The target is archaeal ribonuclease P protein component 1, or possibly one domain of it: MHELTGLRVRVVLATDGGMIGMEGTVMNETRETLVIEDGHERIVPKRGTTFEFTLDDGSTSVLEGDAIAYRPEDRIKRAGDHRRRSRG

The starting binder is a 123-residue nanobody: QVQLQESGGGLVQPGGSLRLSCAASGDFDSIDNVGWYRQAPGHQRELVAVKLFLGSIFYTESVKGRFTISRDNARKMVYLQMNSLKPEDTAVYYCNALRLLFGGSGTRIEDYWGQGTQVTVSS

In silico complex, binder last:
Amino acid sequence: MHELTGLRVRVVLATDGGMIGMEGTVMNETRETLVIEDGHERIVPKRGTTFEFTLDDGSTSVLEGDAIAYRPEDRIKRAGDHRRRSRG
Amino acid sequence: QVQLQESGGGLVQPGGSLRLSCAASGDFDSIDNVGWYRQAPGHQRELVAVKLFLGSIFYTESVKGRFTISRDNARKMVYLQMNSLKPEDTAVYYCNALRLLFGGSGTRIEDYWGQGTQVTVSS
């Protein structure tokens, strides 16, 4: 189990090509963004961006920002959420 | 909860091919990403290939064009086709599955690992 906040992150794909190669530490996470710090705080959109995270054990994990931008903050992620809330 | 079991490793000559299989049991439908990692003696475990939830595939540069990852949800299988094998590919290969968890404290990753299968490439 690894929380994204505090992990090292690198942008590996983005609709804005100028963001590719951006890296730093995840300082905060909103519904639509990651806040990444590398001397300056940068607000990076999740949608259209693919991230590479360095996990606590040193291994690398790749996540699509679109997959984490639609997270169900208001969903009850337990058993009750599976039927009623995940589809609307 | 997902359990993973690899198979298909072995000894092969340079230039040869192997197909690794990973059988999943449990709630494989909840898994977002599947992947293969490898670890050679004296090295950290490194990403080889990952198939992302939305369908994109990433390979580490040294295997690009030679290795192919695939996922069969109906059979609950993950595969790694390895072609044009080189001595540098010698390692224990691990199947990996990743599940995203969302909550008020942010996004979390839960990962699952197989036991590993040895691939040895030598003449």

The site centres on a target strand running through Thr60, Val62, Leu63 and Glu64. The binder's Asn33 and Tyr37 hydrogen-bond to its backbone, while CDR2 covers target Val62 and Glu64. CDR3 rests on target Leu63 and Ile68 and pairs with the backbone of the target's N-terminus. Numbering is sequential along each chain, not by an antibody scheme.

All structures here are predicted, and every gain or loss in binding is computed from them rather than measured. Each mutant is built on and compared with the working design, the best so far.

## Mutant 1: position 30

Ser30Tyr, in CDR1, leaves predicted binding about the same. Serine has no stable contact, and the much longer tyrosine only grazes target Arg84, probably too lightly to matter. The change is not kept.

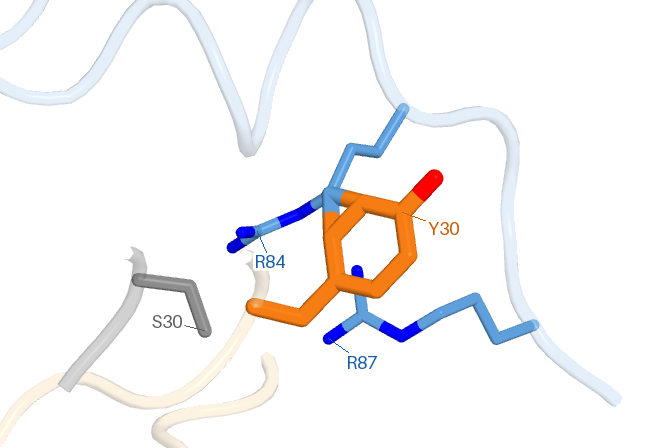
Ser30Tyr near target Arg84 and Arg87, with the old side chain gray, the new one orange and target residues blue. In every panel, a dashed line is a polar contact in that particular model; the description keeps to bonds found in a majority of the models.

## Mutant 2: position 102

Phe102Leu, in CDR3, makes no appreciable difference to predicted binding. Phenylalanine lies against target Ile68; leucine keeps that contact and adds target Tyr70, Pro72 and Arg75. Touching more residues need not improve an interface, and Phe102 stays.

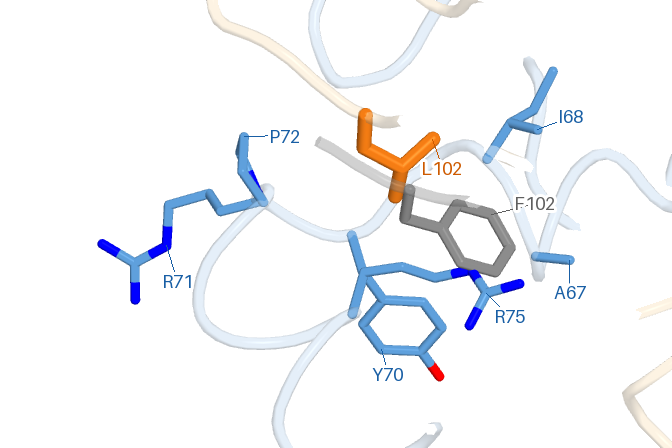
Phe102Leu with target Ile68, Tyr70, Pro72 and Arg75.

## Mutant 3: position 102

Phe102Met is also predicted to be neutral. The flexible methionine reaches target Tyr70 and Arg75 as well as Ile68, the binder shifts, and its Leu100 gains a backbone hydrogen bond with target Arg75. Position 102 seems to accept several hydrophobic shapes. The working design is unchanged.

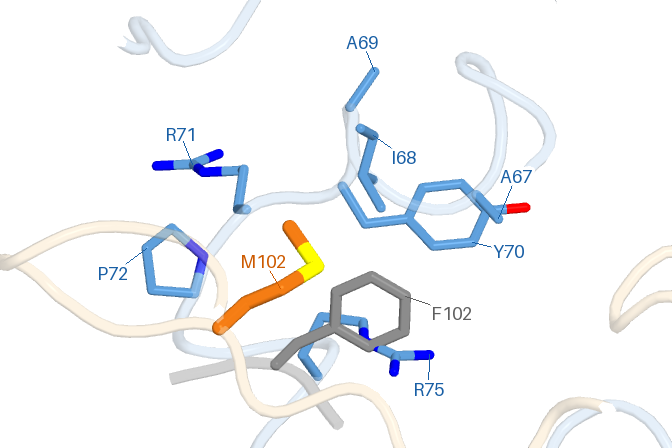
Phe102Met with target Ile68, Tyr70 and Arg75.

## Mutant 4: positions 52, 56 and 102

Together, Leu52Arg, Ser56His and Phe102Gln are predicted to diminish binding sharply and are dropped. In the working design's CDR2, Leu52 covers target Val62 and Glu64, and Ser56 brushes that glutamate. The mutant cannot be placed reliably, so its contacts are unknown. Trading two hydrophobic contact residues for charged or polar ones is a plausible cost.

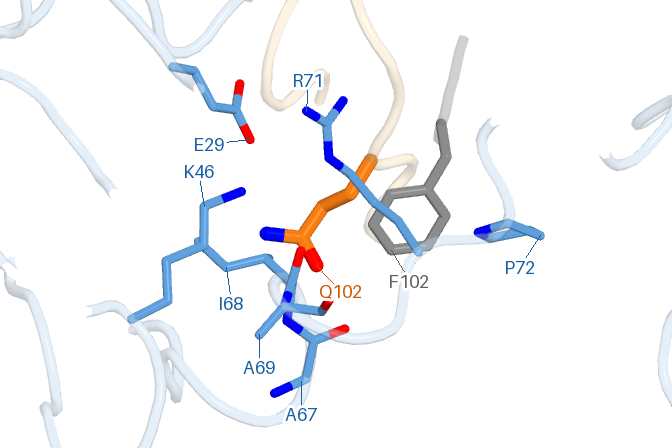
Phe102Gln, overlaid on the earlier pose, near target Ala67, Ile68 and Pro72.

## Mutant 5: position 52

Leu52Ile is predicted to diminish binding, so leucine stays. No dependable complex shows what becomes of the contacts with target Val62 and Glu64. Isoleucine matches leucine in size and is also hydrophobic, but branches closer to the backbone, which suggests that shape matters here.

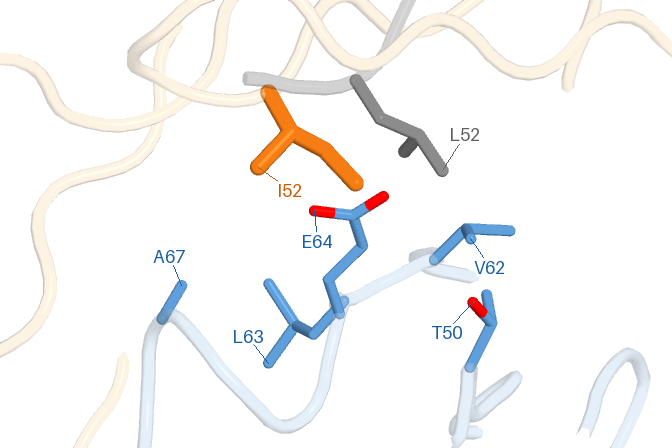
Leu52Ile beside target Val62, Leu63 and Glu64.

## Mutant 6: positions 52, 98 and 102

With Leu52His, Leu98Asp and Phe102Tyr, predicted binding diminishes greatly, and the set is discarded. Leu98 in CDR3 normally meets target Leu63, and burying a carboxylate against that leucine would be costly. However, all three changes add polarity at hydrophobic contacts, and the new arrangement is uncertain, so none can be singled out.

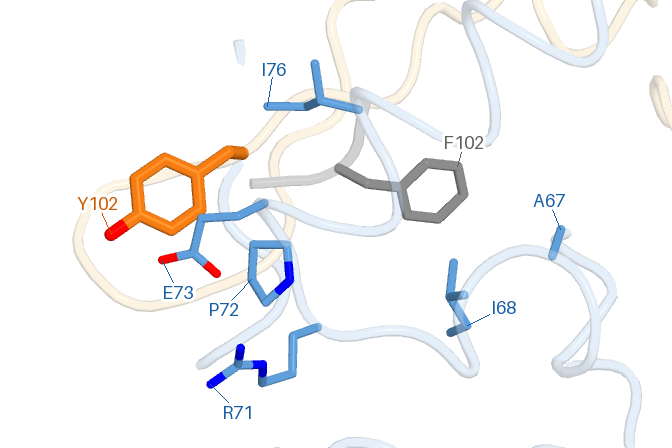
Phe102Tyr near target Ile68, Arg71 and Pro72.

## Mutant 7: positions 58, 102 and 106

Phe58Trp, Phe102Met and Gly106Gln jointly diminish predicted binding and are not kept. Beforehand, Phe58 in CDR2 sits against target Leu13 and Val62, and Gly106 in CDR3 skims target Glu29; the new contacts are unresolved. Since Phe102Met alone is neutral, suspicion falls on the added bulk at 58 or 106.

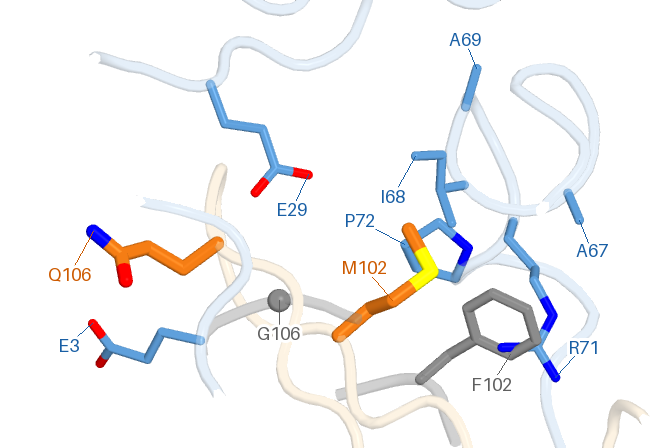
Phe102Met and Gly106Gln with target Glu3, Glu29 and Ile68.

## Mutant 8: position 56

Ser56Gly is predicted to boost binding. Where serine hardly reaches target Glu64, glycine makes a backbone hydrogen bond to it, and the binder's Phe53 gains a contact with target Arg78. Glycine allows backbone angles that other residues resist, which may let CDR2 turn toward the glutamate. This mutant becomes the working design.

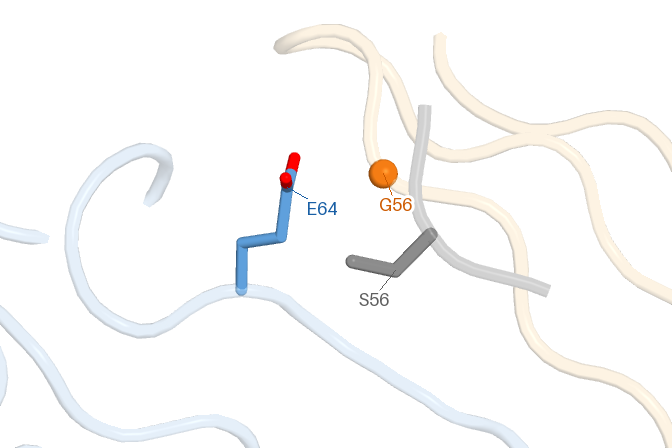
Ser56Gly beside target Glu64.

## Mutant 9: positions 30, 31 and 98

Combining Ser30Leu, Ile31Ala and Leu98Tyr is predicted to diminish binding severely, and none is retained. No trustworthy placement emerges. Neither CDR1 residue has a stable target contact beforehand, so tyrosine crowding target Leu63 is a reasonable guess, although losing Ile31 could also unsettle the binder's own loop.

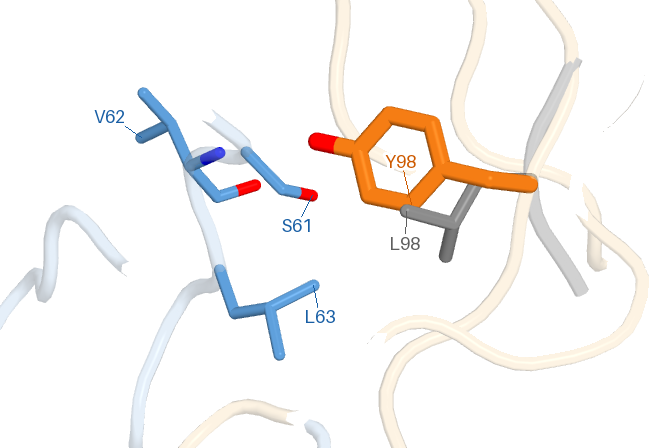
Leu98Tyr, overlaid on the earlier pose, with target Ser61, Val62 and Leu63.

## Mutant 10: positions 29, 52 and 54

Asp29Asn, Leu52Asn and Leu54Phe greatly diminish predicted binding and are set aside. Asp29 has no lasting target contact, whereas Leu54 lies along target Glu64, Asp66 and Ala67, with a backbone hydrogen bond to the glutamate. Altering both CDR2 leucines may spoil the loop's fit, though the mutant's geometry is too uncertain to confirm it.

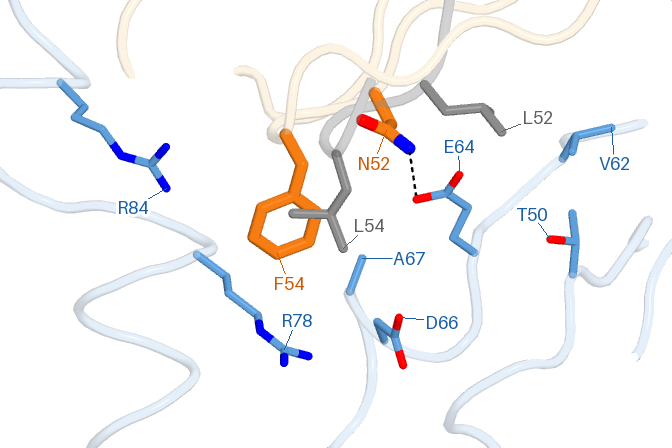
Leu54Phe and Leu52Asn with target Val62, Glu64, Asp66 and Ala67.

## Mutant 11: position 30

Ser30Tyr, now alongside Gly56, again leaves predicted binding level. The ring just reaches target Arg83, where serine holds nothing. Elsewhere, binder Phe102 gains target Tyr70 while binder Phe53 loses target Arg78, perhaps an even exchange. Ser30 stays.

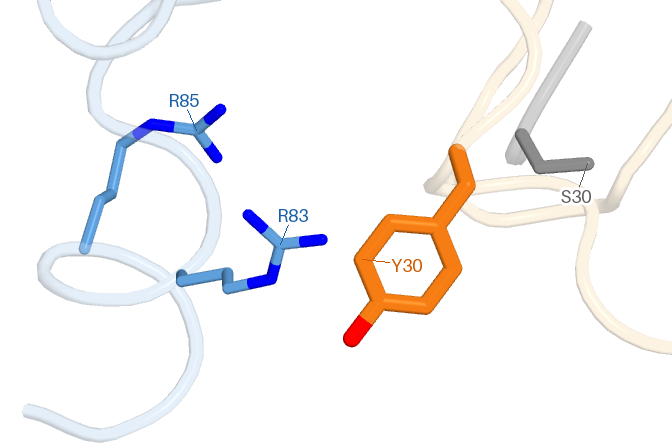
Ser30Tyr near target Arg83 and Arg85.

## Mutant 12: positions 58, 100 and 111

Phe58Tyr, Leu100Gln and Asp111Arg are together predicted to boost binding, and all three enter the working design. Tyr58 preserves the ring's contact with target Val62. In CDR3, Gln100 only skims target Leu63 and Ile68, which leucine packed against.

Asp111 lightly touches target His2 and Leu55. Arginine instead lies against target Leu55, forms a salt bridge with target Asp57 and hydrogen-bonds to target Ser59 and Ser61. Meanwhile, binder Arg45 loses its own bridge to that aspartate, and binder Ile109 leaves target Leu4. Arg111 looks the likeliest source of the gain, but this mutant does not isolate it.

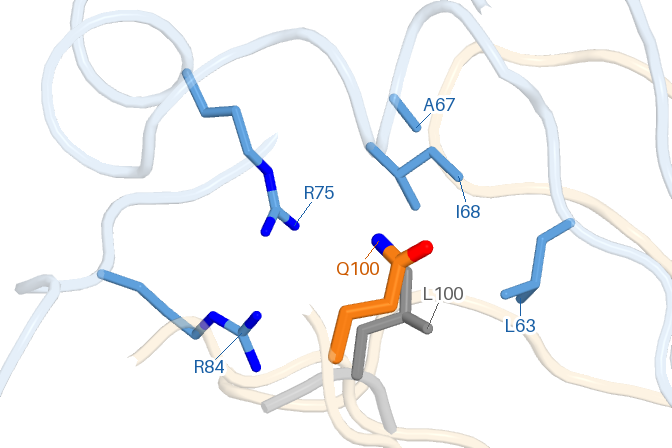
Leu100Gln with target Leu63, Ala67, Ile68 and Arg84.

## Mutant 13: position 111

Arg111Glu is predicted to diminish binding steeply. Glutamate still touches target Leu55, but the salt bridge and both serine hydrogen bonds disappear, and binder Phe102 loses target Ile68. A negative side chain probably repels target Asp57, consistent with the sparse contacts of the original aspartate. Arg111 stays.

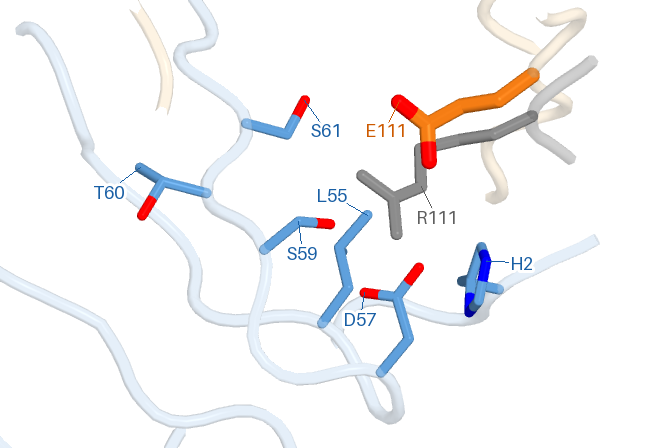
Arg111Glu with target Leu55, Asp57, Ser59 and Ser61.

## Mutant 14: positions 98, 107 and 110

The CDR3 changes Leu98Val, Thr107Tyr and Glu110Ile strongly diminish predicted binding and are rejected. In the working design, Leu98 meets target Leu63, Glu110 meets target Met1, and Thr107 hydrogen-bonds to target Glu29 and the backbone of target Leu4. A bulky tyrosine might disrupt that network, and valine might fall short of its partner, but without a reliable structure the cause stays open.

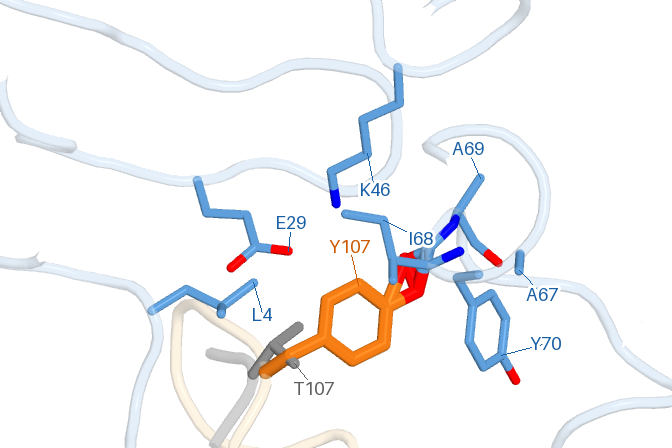
Thr107Tyr with target Leu4, Glu29 and Ile68.

## Mutant 15: position 53

Phe53Met, in CDR2, has little effect on predicted binding. Phenylalanine contacts target Asp81 and makes a backbone hydrogen bond to target Glu64; methionine rests on target Arg85 instead. This position's partners vary between models, suggesting a loosely defined edge of the site. The working design stands.

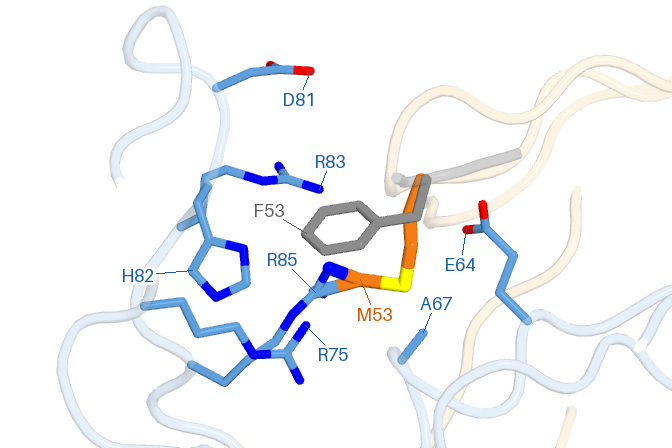
Phe53Met with target Glu64, Asp81 and Arg85.

## Mutant 16: positions 30, 53 and 102

Ser30Tyr, Phe53Met and Phe102Ile in combination are predicted to boost binding, and all are kept. Where Ser30 only grazes target Arg84, tyrosine lies against target His82 and Arg83. Met53 trades target Glu64 and Asp81 for Ala67 and the same Arg83. Ile102 keeps target Ile68 but not Arg75, and binder Ile109 loses its packing against target His2.

The first two changes were each neutral alone, Ser30Tyr in earlier backgrounds, and Phe102Ile is untested alone. Tyr30 and Met53 may cooperate around target Arg83, but the credit belongs to the set.

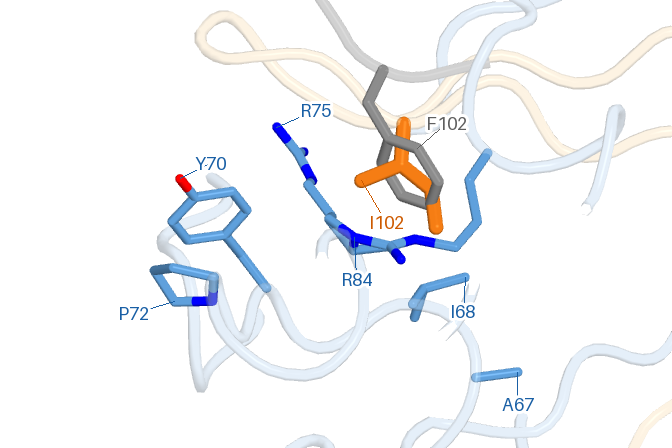
Phe102Ile with target Ile68, Tyr70 and Arg75.

## The resulting design

The best design carries Ser30Tyr, Phe53Met, Ser56Gly, Phe58Tyr, Leu100Gln, Phe102Ile and Asp111Arg: QVQLQESGGGLVQPGGSLRLSCAASGDFDYIDNVGWYRQAPGHQRELVAVKLMLGGIYYTESVKGRFTISRDNARKMVYLQMNSLKPEDTAVYYCNALRQLIGGSGTRIERYWGQGTQVTVSS

It is predicted to bind far better than the starting nanobody, with moderate confidence in the modelled interface.

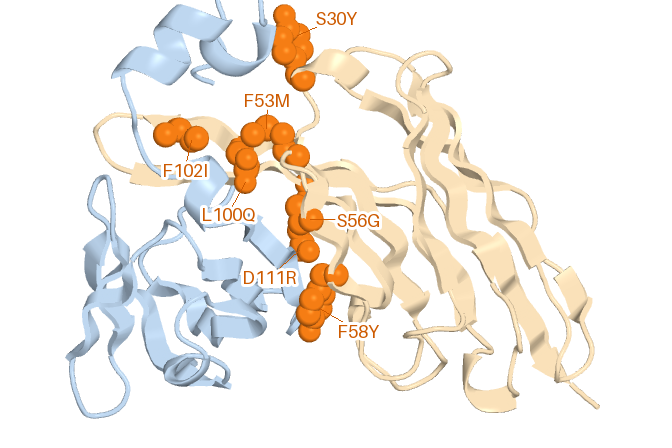
The final complex, with the target pale blue, the binder pale orange and the changed side chains as orange spheres.

The predictions favor a binder that covers target Val62 and Leu63 with Val50, Leu52, Leu98 and a phenylalanine or tyrosine at 58. It retains the hydrogen bonds from Asn33 and Tyr37 to that strand, and from Thr107 and Ile109 to the target's N-terminus. Glycine at 56 suits target Glu64, and arginine at 111 suits target Asp57 and its neighbouring serines. Position 102 accepts several hydrophobic side chains against target Ile68, while Tyr30 and Met53 are favored together with Ile102.

The predictions argue against a negative charge at 111 and against replacing Leu52, even with isoleucine. Replacing Leu98 or enlarging Leu54 or Thr107 also looks risky, though that evidence comes only from combined changes.